# Designing a minibinder against Rpo11

The target is DNA-directed RNA polymerase subunit Rpo11 from the DPANN group.

Target sequence: MEAVVIEESPKKLIVELRGESHTLMNVLKHKLWENEKVKIATYHINHPLIGIPQLIVETDGSLKPRKAISDAAEKIKKDVDKFRTSFEKA

Starting binder: SESKESKKEKKLRGLIEGARLVIIIAQIFIEAKRNGGVDEEEVKEVIELLKELKALFKAIIENIDGEDDKKVLKKLIEVLEELIEILEKN

The predicted pose of the binder on its target:
Amino acid sequence: MEAVVIEESPKKLIVELRGESHTLMNVLKHKLWENEKVKIATYHINHPLIGIPQLIVETDGSLKPRKAISDAAEKIKKDVDKFRTSFEKA
Amino acid sequence: SESKESKKEKKLRGLIEGARLVIIIAQIFIEAKRNGGVDEEEVKEVIELLKELKALFKAIIENIDGEDDKKVLKKLIEVLEELIEILEKN
Repeated sequence: MEAVVIEESPKKLIVELRGESHTLMNVLKHKLWENEKVKIATYHINHPLIGIPQLIVETDGSLKPRKAISDAAEKIKKDVDKFRTSFEKA
Repeated sequence: SESKESKKEKKLRGLIEGARLVIIIAQIFIEAKRNGGVDEEEVKEVIELLKELKALFKAIIENIDGEDDKKVLKKLIEVLEELIEILEKN
């Protein structure tokens, strides 16, 4: 699994995510859409023979795309913590 | 109706997919760091997130029974450790 940044600006990020499937890309897309400041979160496969997905994130300008992505990661961490705390102490 | 073990396994599988998304996010930051385009504060935040996530999954392993799930989580923890080391080397 390897990421390659294709384009990055204050409002837009394009990243190749090598070795990733449509399933994982759809989950990432949906997680990013949860943030109302994300205007575009989508992916496409840029080469039919190679099949390397590109993630495209565009925000409203008040939030950097990398911050939107790190915020999504923080929410995921909170979900893991909630699962962990569901184990009662013995 | 579903068994208690089946519900727990479904929740855990969702968290594992979430962790894979966090791994992707860390790889985006590693790539951006190589190109000199990140704030030190942003990198520090990602490192702390990865460390917290690692600790959470270590705790979860101690409280689950499935050997296949444990094996997957051990792999995730190894990847998280590698990503932390890469990000800290600057």

Every structure and outcome here is a model's prediction, and none is a laboratory measurement.

## The two binder helices

Trial 1 makes E17->Y, I24->S and L53->D in the starting binder, our first baseline. E17 grazes target L24, I24 lies against target M1, L17, E20 and L24, and L53 meets target K77 and V80. The variant is far less likely to bind, by the model, and has no reliable pose. Placing polar groups in two hydrophobic packing sites is a plausible cause.

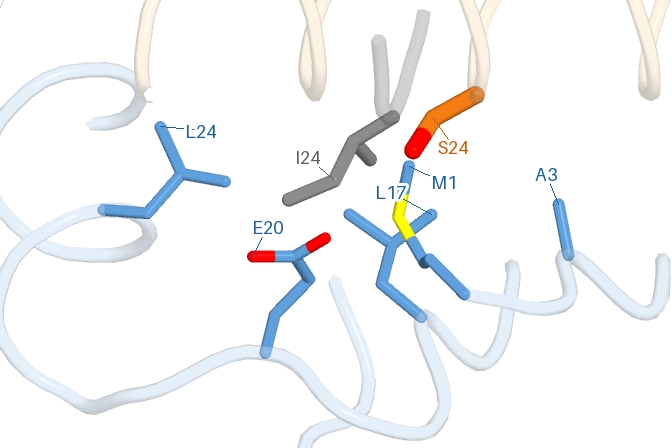
I24->S beside target M1, L17, E20 and L24, with the old side chain gray, the new one orange and the target's residues blue. The close-ups each come from a single predicted structure, whose polar contacts are dashed; the description keeps to bonds found in a majority of the models.

Trial 2 makes L49->I and L56->I in helix 2. L49 touches target A73, E74 and K77, and L56 touches target K77, V80, D81 and R84. The modelled interaction gets stronger, and this becomes the baseline. Both isoleucines keep the same partners while helix 1 contacts shift toward target S86 and F87, suggesting a subtly better fit.

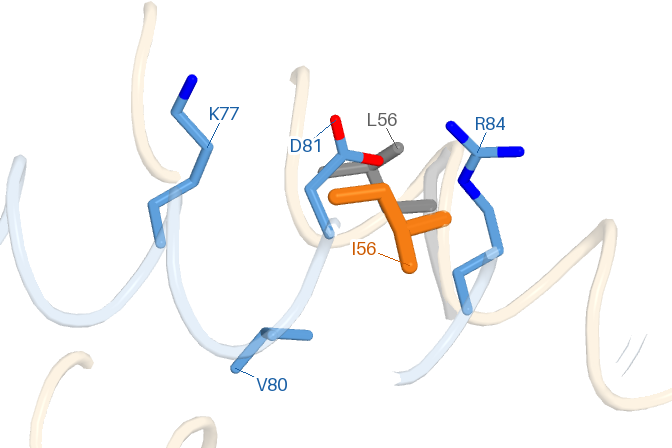
L56->I beside target K77, V80, D81 and R84.

Trial 3 makes L12->V and I64->S, replacing two residues that touch target F87. The modelled interaction is essentially unchanged, so the baseline stays. V12 still reaches the ring while S64 has no lasting contact, so packing from position 64 seems dispensable.

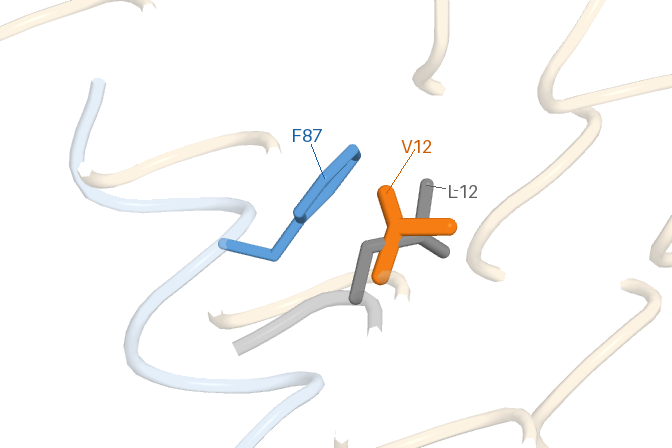
L12->V beside target F87.

Trial 4 pairs I25->Q with E42->N. I25 sits against target L28, I69 and A73, and E42 forms salt bridges with target K64 and R66. The modelled interaction gets much weaker, with no dependable pose. An amide in a nonpolar pocket and the lost charge pairing could each be responsible.

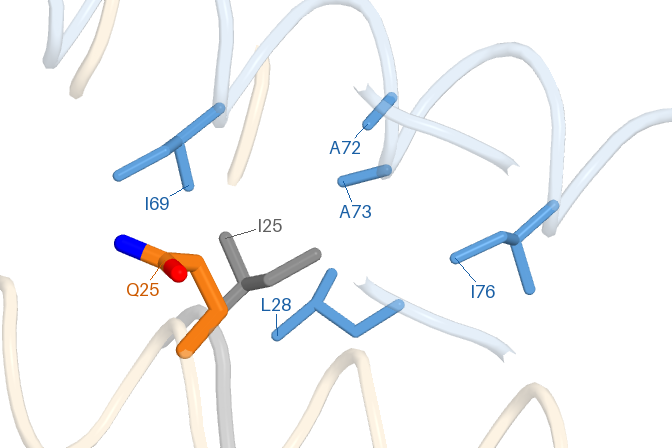
I25->Q, laid onto the baseline's pose, beside target L28, I69 and A73.

Trial 5 combines L21->I, I24->V and E52->L. L21 contacts target L24, V27, L28 and I76, I24 covers target M1, L17, E20 and L24, and E52 pairs with target K77. Binding becomes far less likely, by the model. I21 keeps its partners, but the shorter V24 loses target M1 and L24, and L52 cannot form the salt bridge. Either loss may matter.

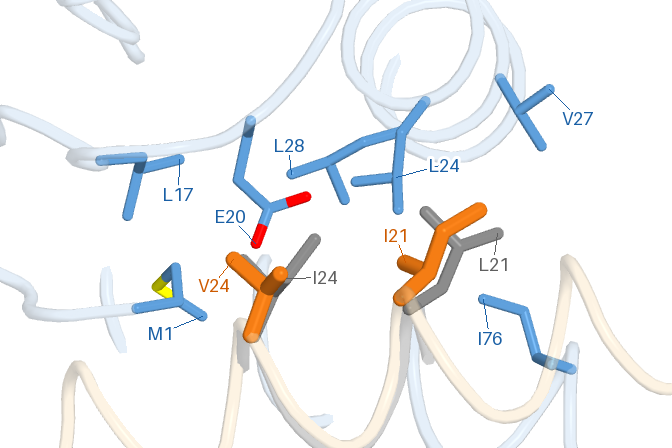
L21->I and I24->V beside target M1, L17, L24, V27, L28 and I76.

Trial 6 makes E52->R and I64->M, where E52 bridges to target K77 and I64 touches target F87. The modelled interaction weakens sharply, and no pose is trustworthy. Since position 64 tolerated serine, suspicion falls on binder 52, where repulsion would replace the attraction to target K77.

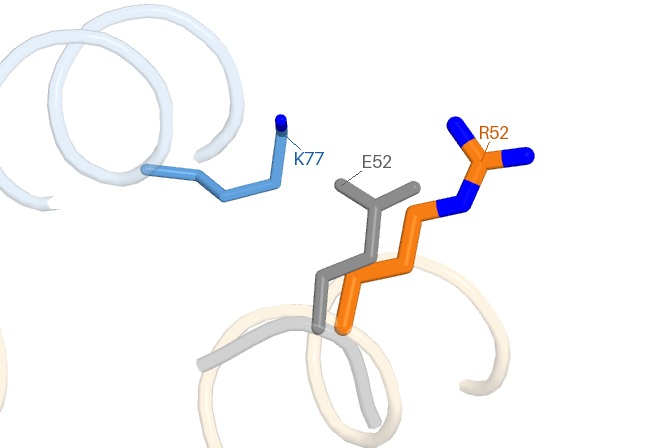
E52->R beside target K77.

## Helix 1 and its neighbours

Trial 7 makes G14->P and R20->L. G14 brushes target F83, and R20 leans on target L24. By the model, binding is about as likely as before, and the baseline stands. P14 rests on target F83 and L20 on target L24. Proline usually strains a helix, which might offset the added packing.

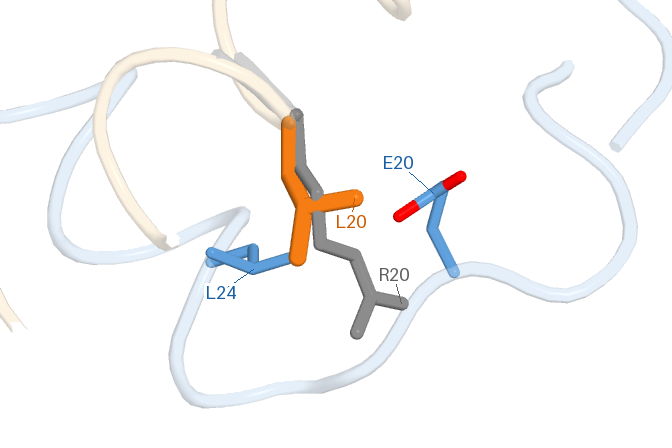
R20->L beside target E20 and L24.

Trial 8 brings K8->R, Q27->H and N35->R. K8 touches target F87, Q27 touches target M1, and N35 only skims target V5. The design is far more likely to bind, by the model, and becomes the baseline. R8 and H27 keep the old partners, R35 packs against target V5, and binder E31 gains a hydrogen bond to that valine's backbone. A firmer hold on this strand may explain the gain, though no substitution is tested alone.

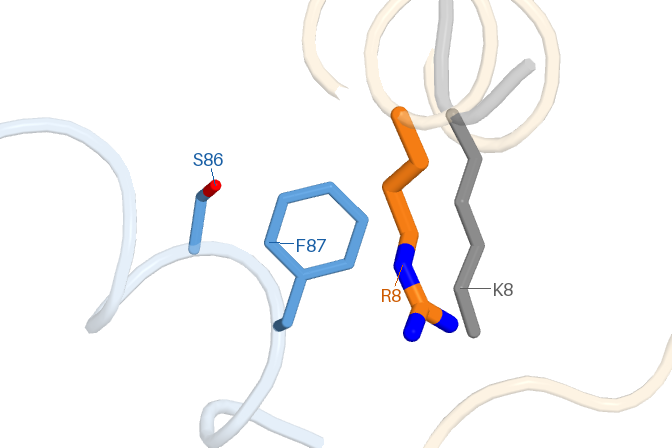
K8->R beside target S86 and F87.

Trial 9 makes A32->Q and E45->T. A32 grazes target R66, while E45 pairs with target K67, hydrogen-bonds to target S70 and lies near the like-charged target D71. The modelled interaction is much weaker. Q32 reaches target E8 and R66, but T45 loses touch with the target and binder E31 loses its backbone bond. Those polar losses probably outweigh the new contacts.

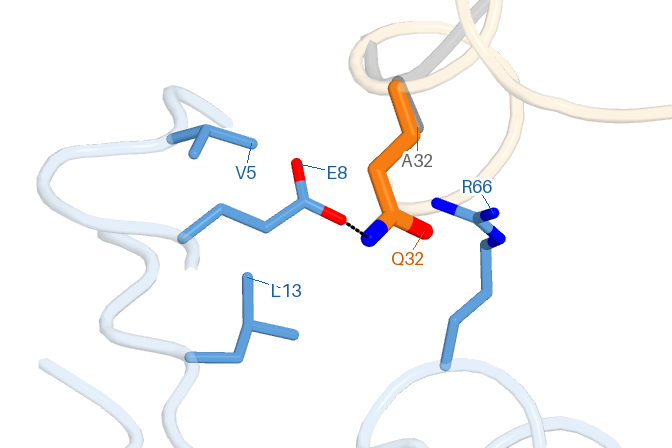
A32->Q beside target V5, E8, L13 and R66.

Trial 10 makes I25->L and I49->F. I25 meets target L28, I69 and A73, and I49 meets target A73, E74 and K77. By the model, this variant is much less likely to bind. F49 keeps its partners, L25 loses target L28, and binder I28 and F29 lose target I69 and S70, respectively. The bulky ring or leucine's different branching may disturb the fit around target A73.

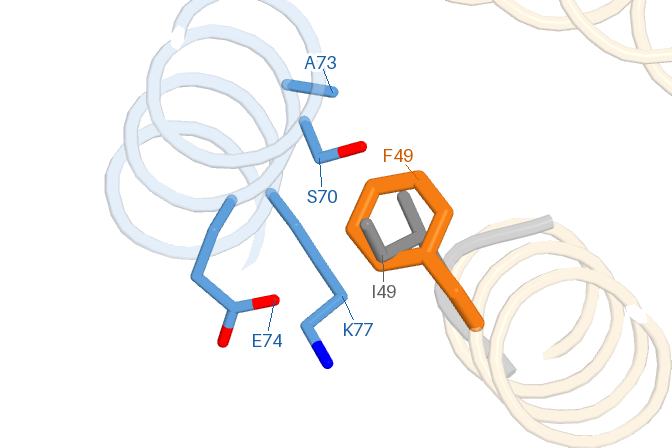
I49->F beside target S70, A73, E74 and K77.

Trial 11 makes G14->K and A32->L. G14 has no lasting contact, and A32 just reaches target R66. The modelled interaction strengthens, giving a new baseline. K14 lies against target F83 and L32 against target V5. Both plausibly add useful nonpolar surface, and lysine also suits a helix better than glycine does.

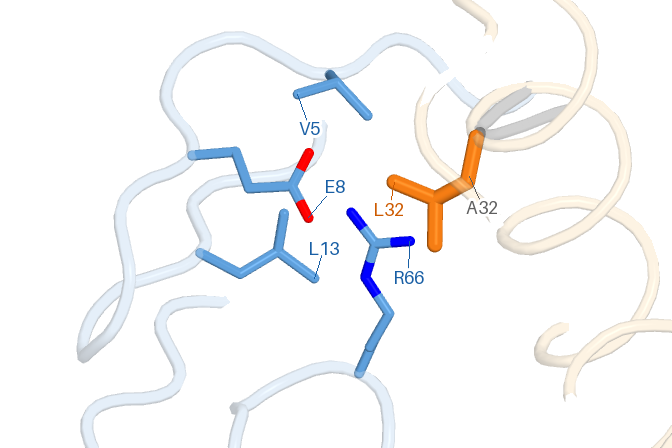
A32->L beside target V5, E8, L13 and R66.

Trial 12 combines R20->Y, H27->W and E31->I. R20 touches target L24, H27 touches target M1, and E31 lies along target A3, V4 and V5. H27 and E31 also hydrogen-bond to the backbone of target M1 and V5, respectively. Binding is far less likely, by the model. The aromatics keep the old packing partners, but I31 retains only target A3, and both hydrogen bonds vanish. Exposed backbone here seems to need polar partners.

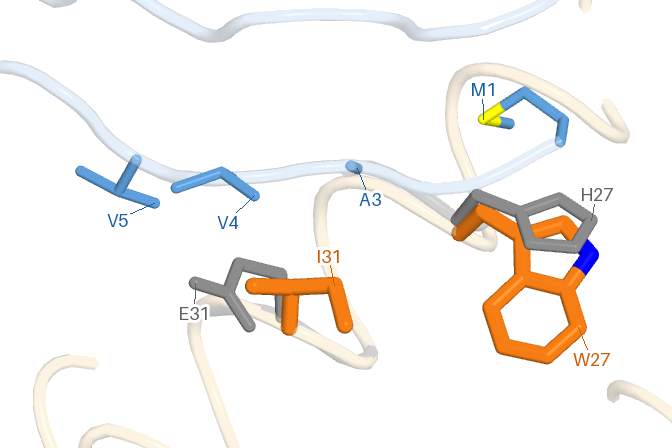
E31->I and H27->W beside target M1, A3, V4 and V5.

## The target's last helix and the binder's loop

Trial 13 makes K11->L, G37->S and I60->A. K11 lies on target F83, S86 and F87, with a hydrogen bond to the serine. G37's backbone bonds to target R66, and I60 touches target R84 and F87. The design is more likely to bind, by the model, and is carried forward. L11 keeps the packing, S37 adds a hydrogen bond to target E8, and A60 nearly withdraws. Binder R8 now bonds to the backbone of target F87 and A90, so the target's tail may be settling more snugly.

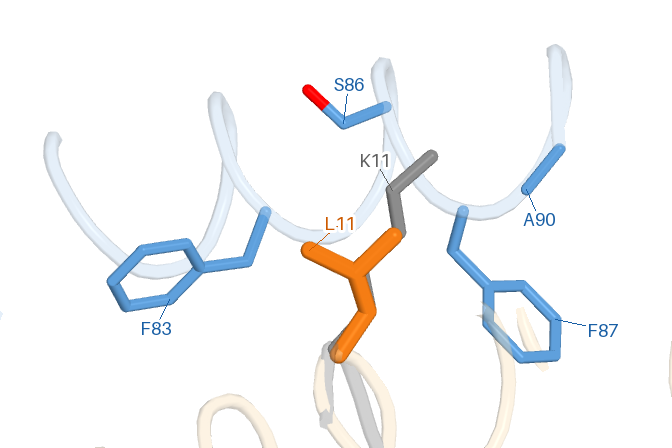
K11->L beside target F83, S86, F87 and A90.

Trial 14 makes S37->N and L53->N. S37 hydrogen-bonds to target E8 and R66, and L53 rests on target V80. The modelled interaction gets weaker. N37 loses those bonds, N53 touches target K77 instead, and binder R8 releases the target's tail. As with aspartate earlier, a polar residue at 53 may suit the valine poorly.

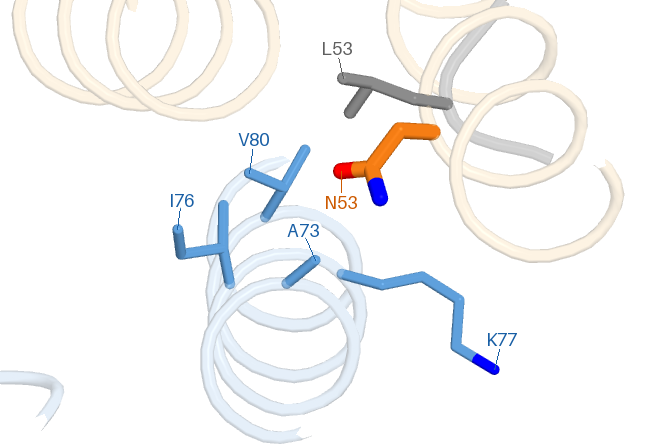
L53->N beside target A73, I76, K77 and V80.

Trial 15 pairs L12->Q with L21->F. L12 touches target F87, and L21 sits among target L24, V27, L28 and I76. The model rates binding as less likely. F21 keeps those neighbours, but Q12 leaves target F87 and binder R8 again loses its backbone bonds. Since valine was tolerated, position 12 may simply need a nonpolar group, though crowding at 21 is also possible.

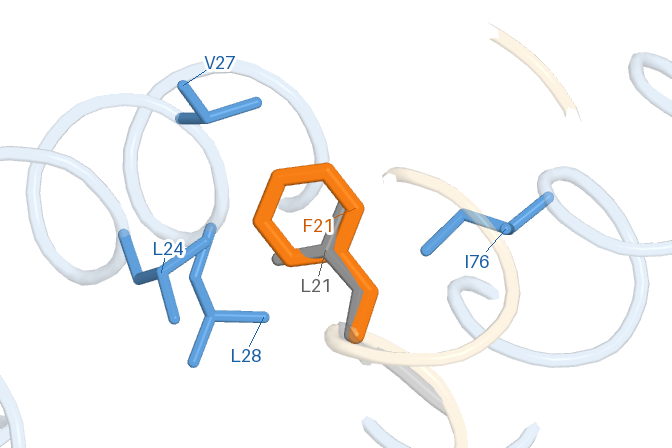
L21->F beside target L24, V27, L28 and I76.

## The target's strands and helical face

Trial 16 makes E31->K, R35->H and I56->V. E31 runs along target A3, V4 and V5, R35 touches target V5 and pairs with target E8, and I56 meets target D81 and R84. A weaker modelled interaction results. K31 shifts to target E2 and A3, H35 loses contact, and V56 keeps its partners. Letting go of target V5 and E8 is the likeliest cost.

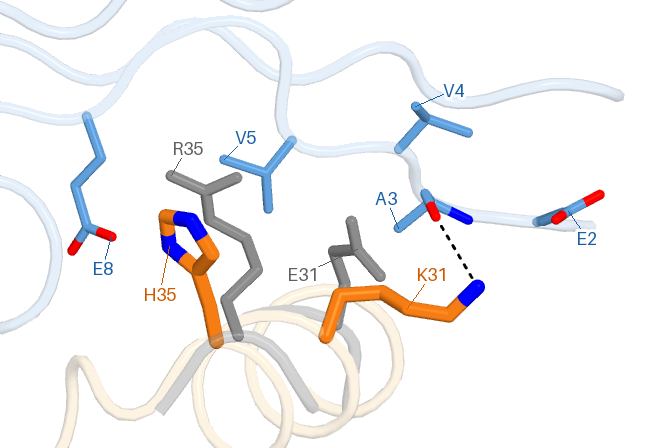
E31->K and R35->H beside target E2, A3, V5 and E8.

Trial 17 makes L15->I and K44->E. L15 touches target V80, F83 and R84, while K44 has no regular partner. The modelled interaction holds level, and the baseline is kept. I15 trades target V80 for F87, apparently an even exchange, and E44 stays clear of the target.

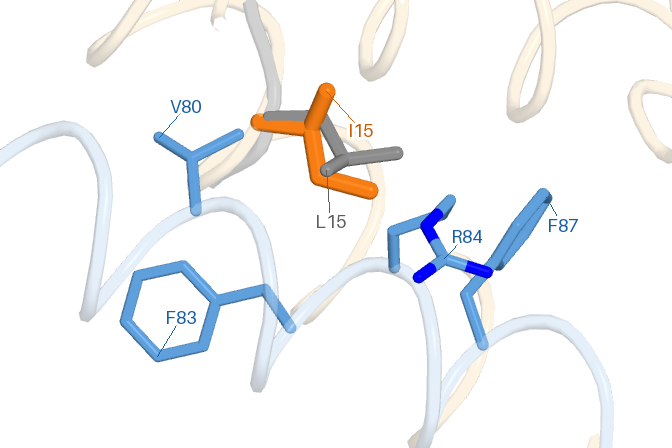
L15->I beside target V80, F83, R84 and F87.

Trial 18 makes I28->A and A60->E. I28 sits on target V15 and L17, and A60 skims target R84. This variant is less likely to bind, by the model. A28 scarcely reaches the strands, probably leaving a gap. E60 touches target R84 and E88, and the latter's negative charge may repel it.

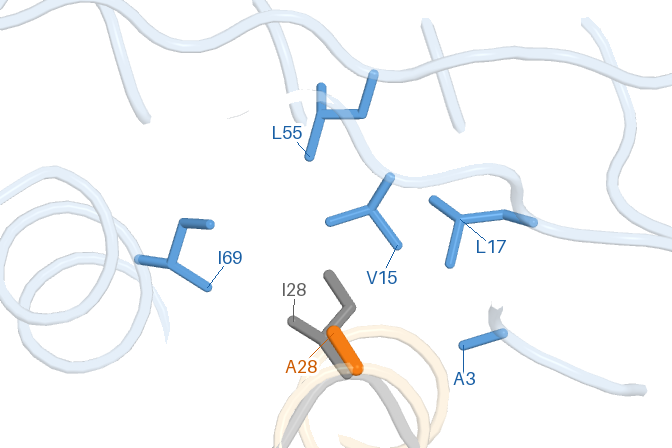
I28->A beside target A3, V15 and L17.

Trial 19 makes I25->V and E45->R. I25 contacts target L28, I69 and A73, and E45 pairs with target K67. The modelled interaction hardly changes, so the baseline stays. V25 loses target L28, as leucine did, so that loss alone is unlikely to explain trial 10. R45 sits near the like-charged target K67 but bonds to target S70 and D71, which may compensate.

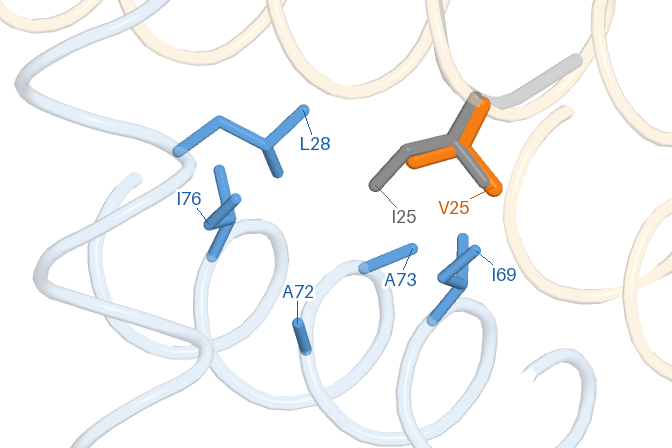
I25->V beside target L28, I69 and A73.

## What the target wants

The best design comes from trial 13 and carries the substitutions of trials 2, 8, 11 and 13. By the model, it is far more likely to bind than the start, and its interface is confidently predicted.

Final binder: SESKESKREKLLRKLIEGARLVIIIAHIFIELKRRGSVDEEEVKEVIEILKELKAIFKAAIENIDGEDDKKVLKKLIEVLEELIEILEKN

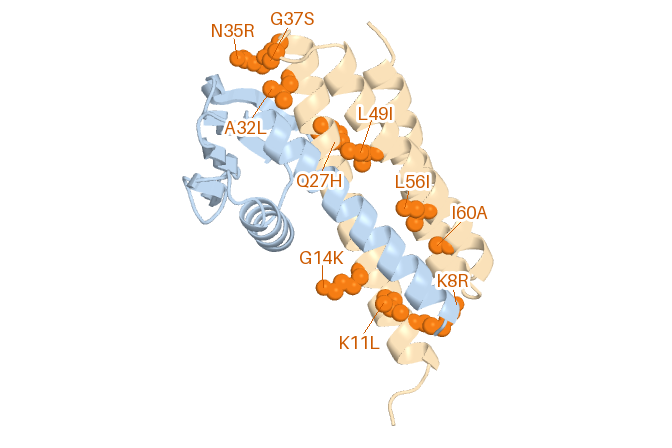
The final complex, with the target pale blue, the binder pale orange and side chains that differ from the start as orange spheres.

Because substitutions came in groups, each single preference is an inference. The predictions favor an aliphatic core: binder L21, I24, I25 and I28 against the patch formed by target V15, L17, L24, L28 and I69, with I49, L53 and I56 along the target's last helix. Valine is tolerated at 25. Near target F83 and F87, they favor nonpolar side chains at binder 11, 12 and 15, with K14 alongside, a small residue at 60, and R8 reaching the tail's backbone.

At the rim, they favor matched polar groups: binder H27 by target M1, E31 at the backbone of target V5, R35 and S37 at target E8, E42 at target R66, and E52 at target K77. Binder 45 seems to need a long charged side chain of either sign. The predictions argue against polar residues in the core, shortening binder 24 or 28, aromatic bulk at 21 or 49, and giving up the glutamates at 31 and 52.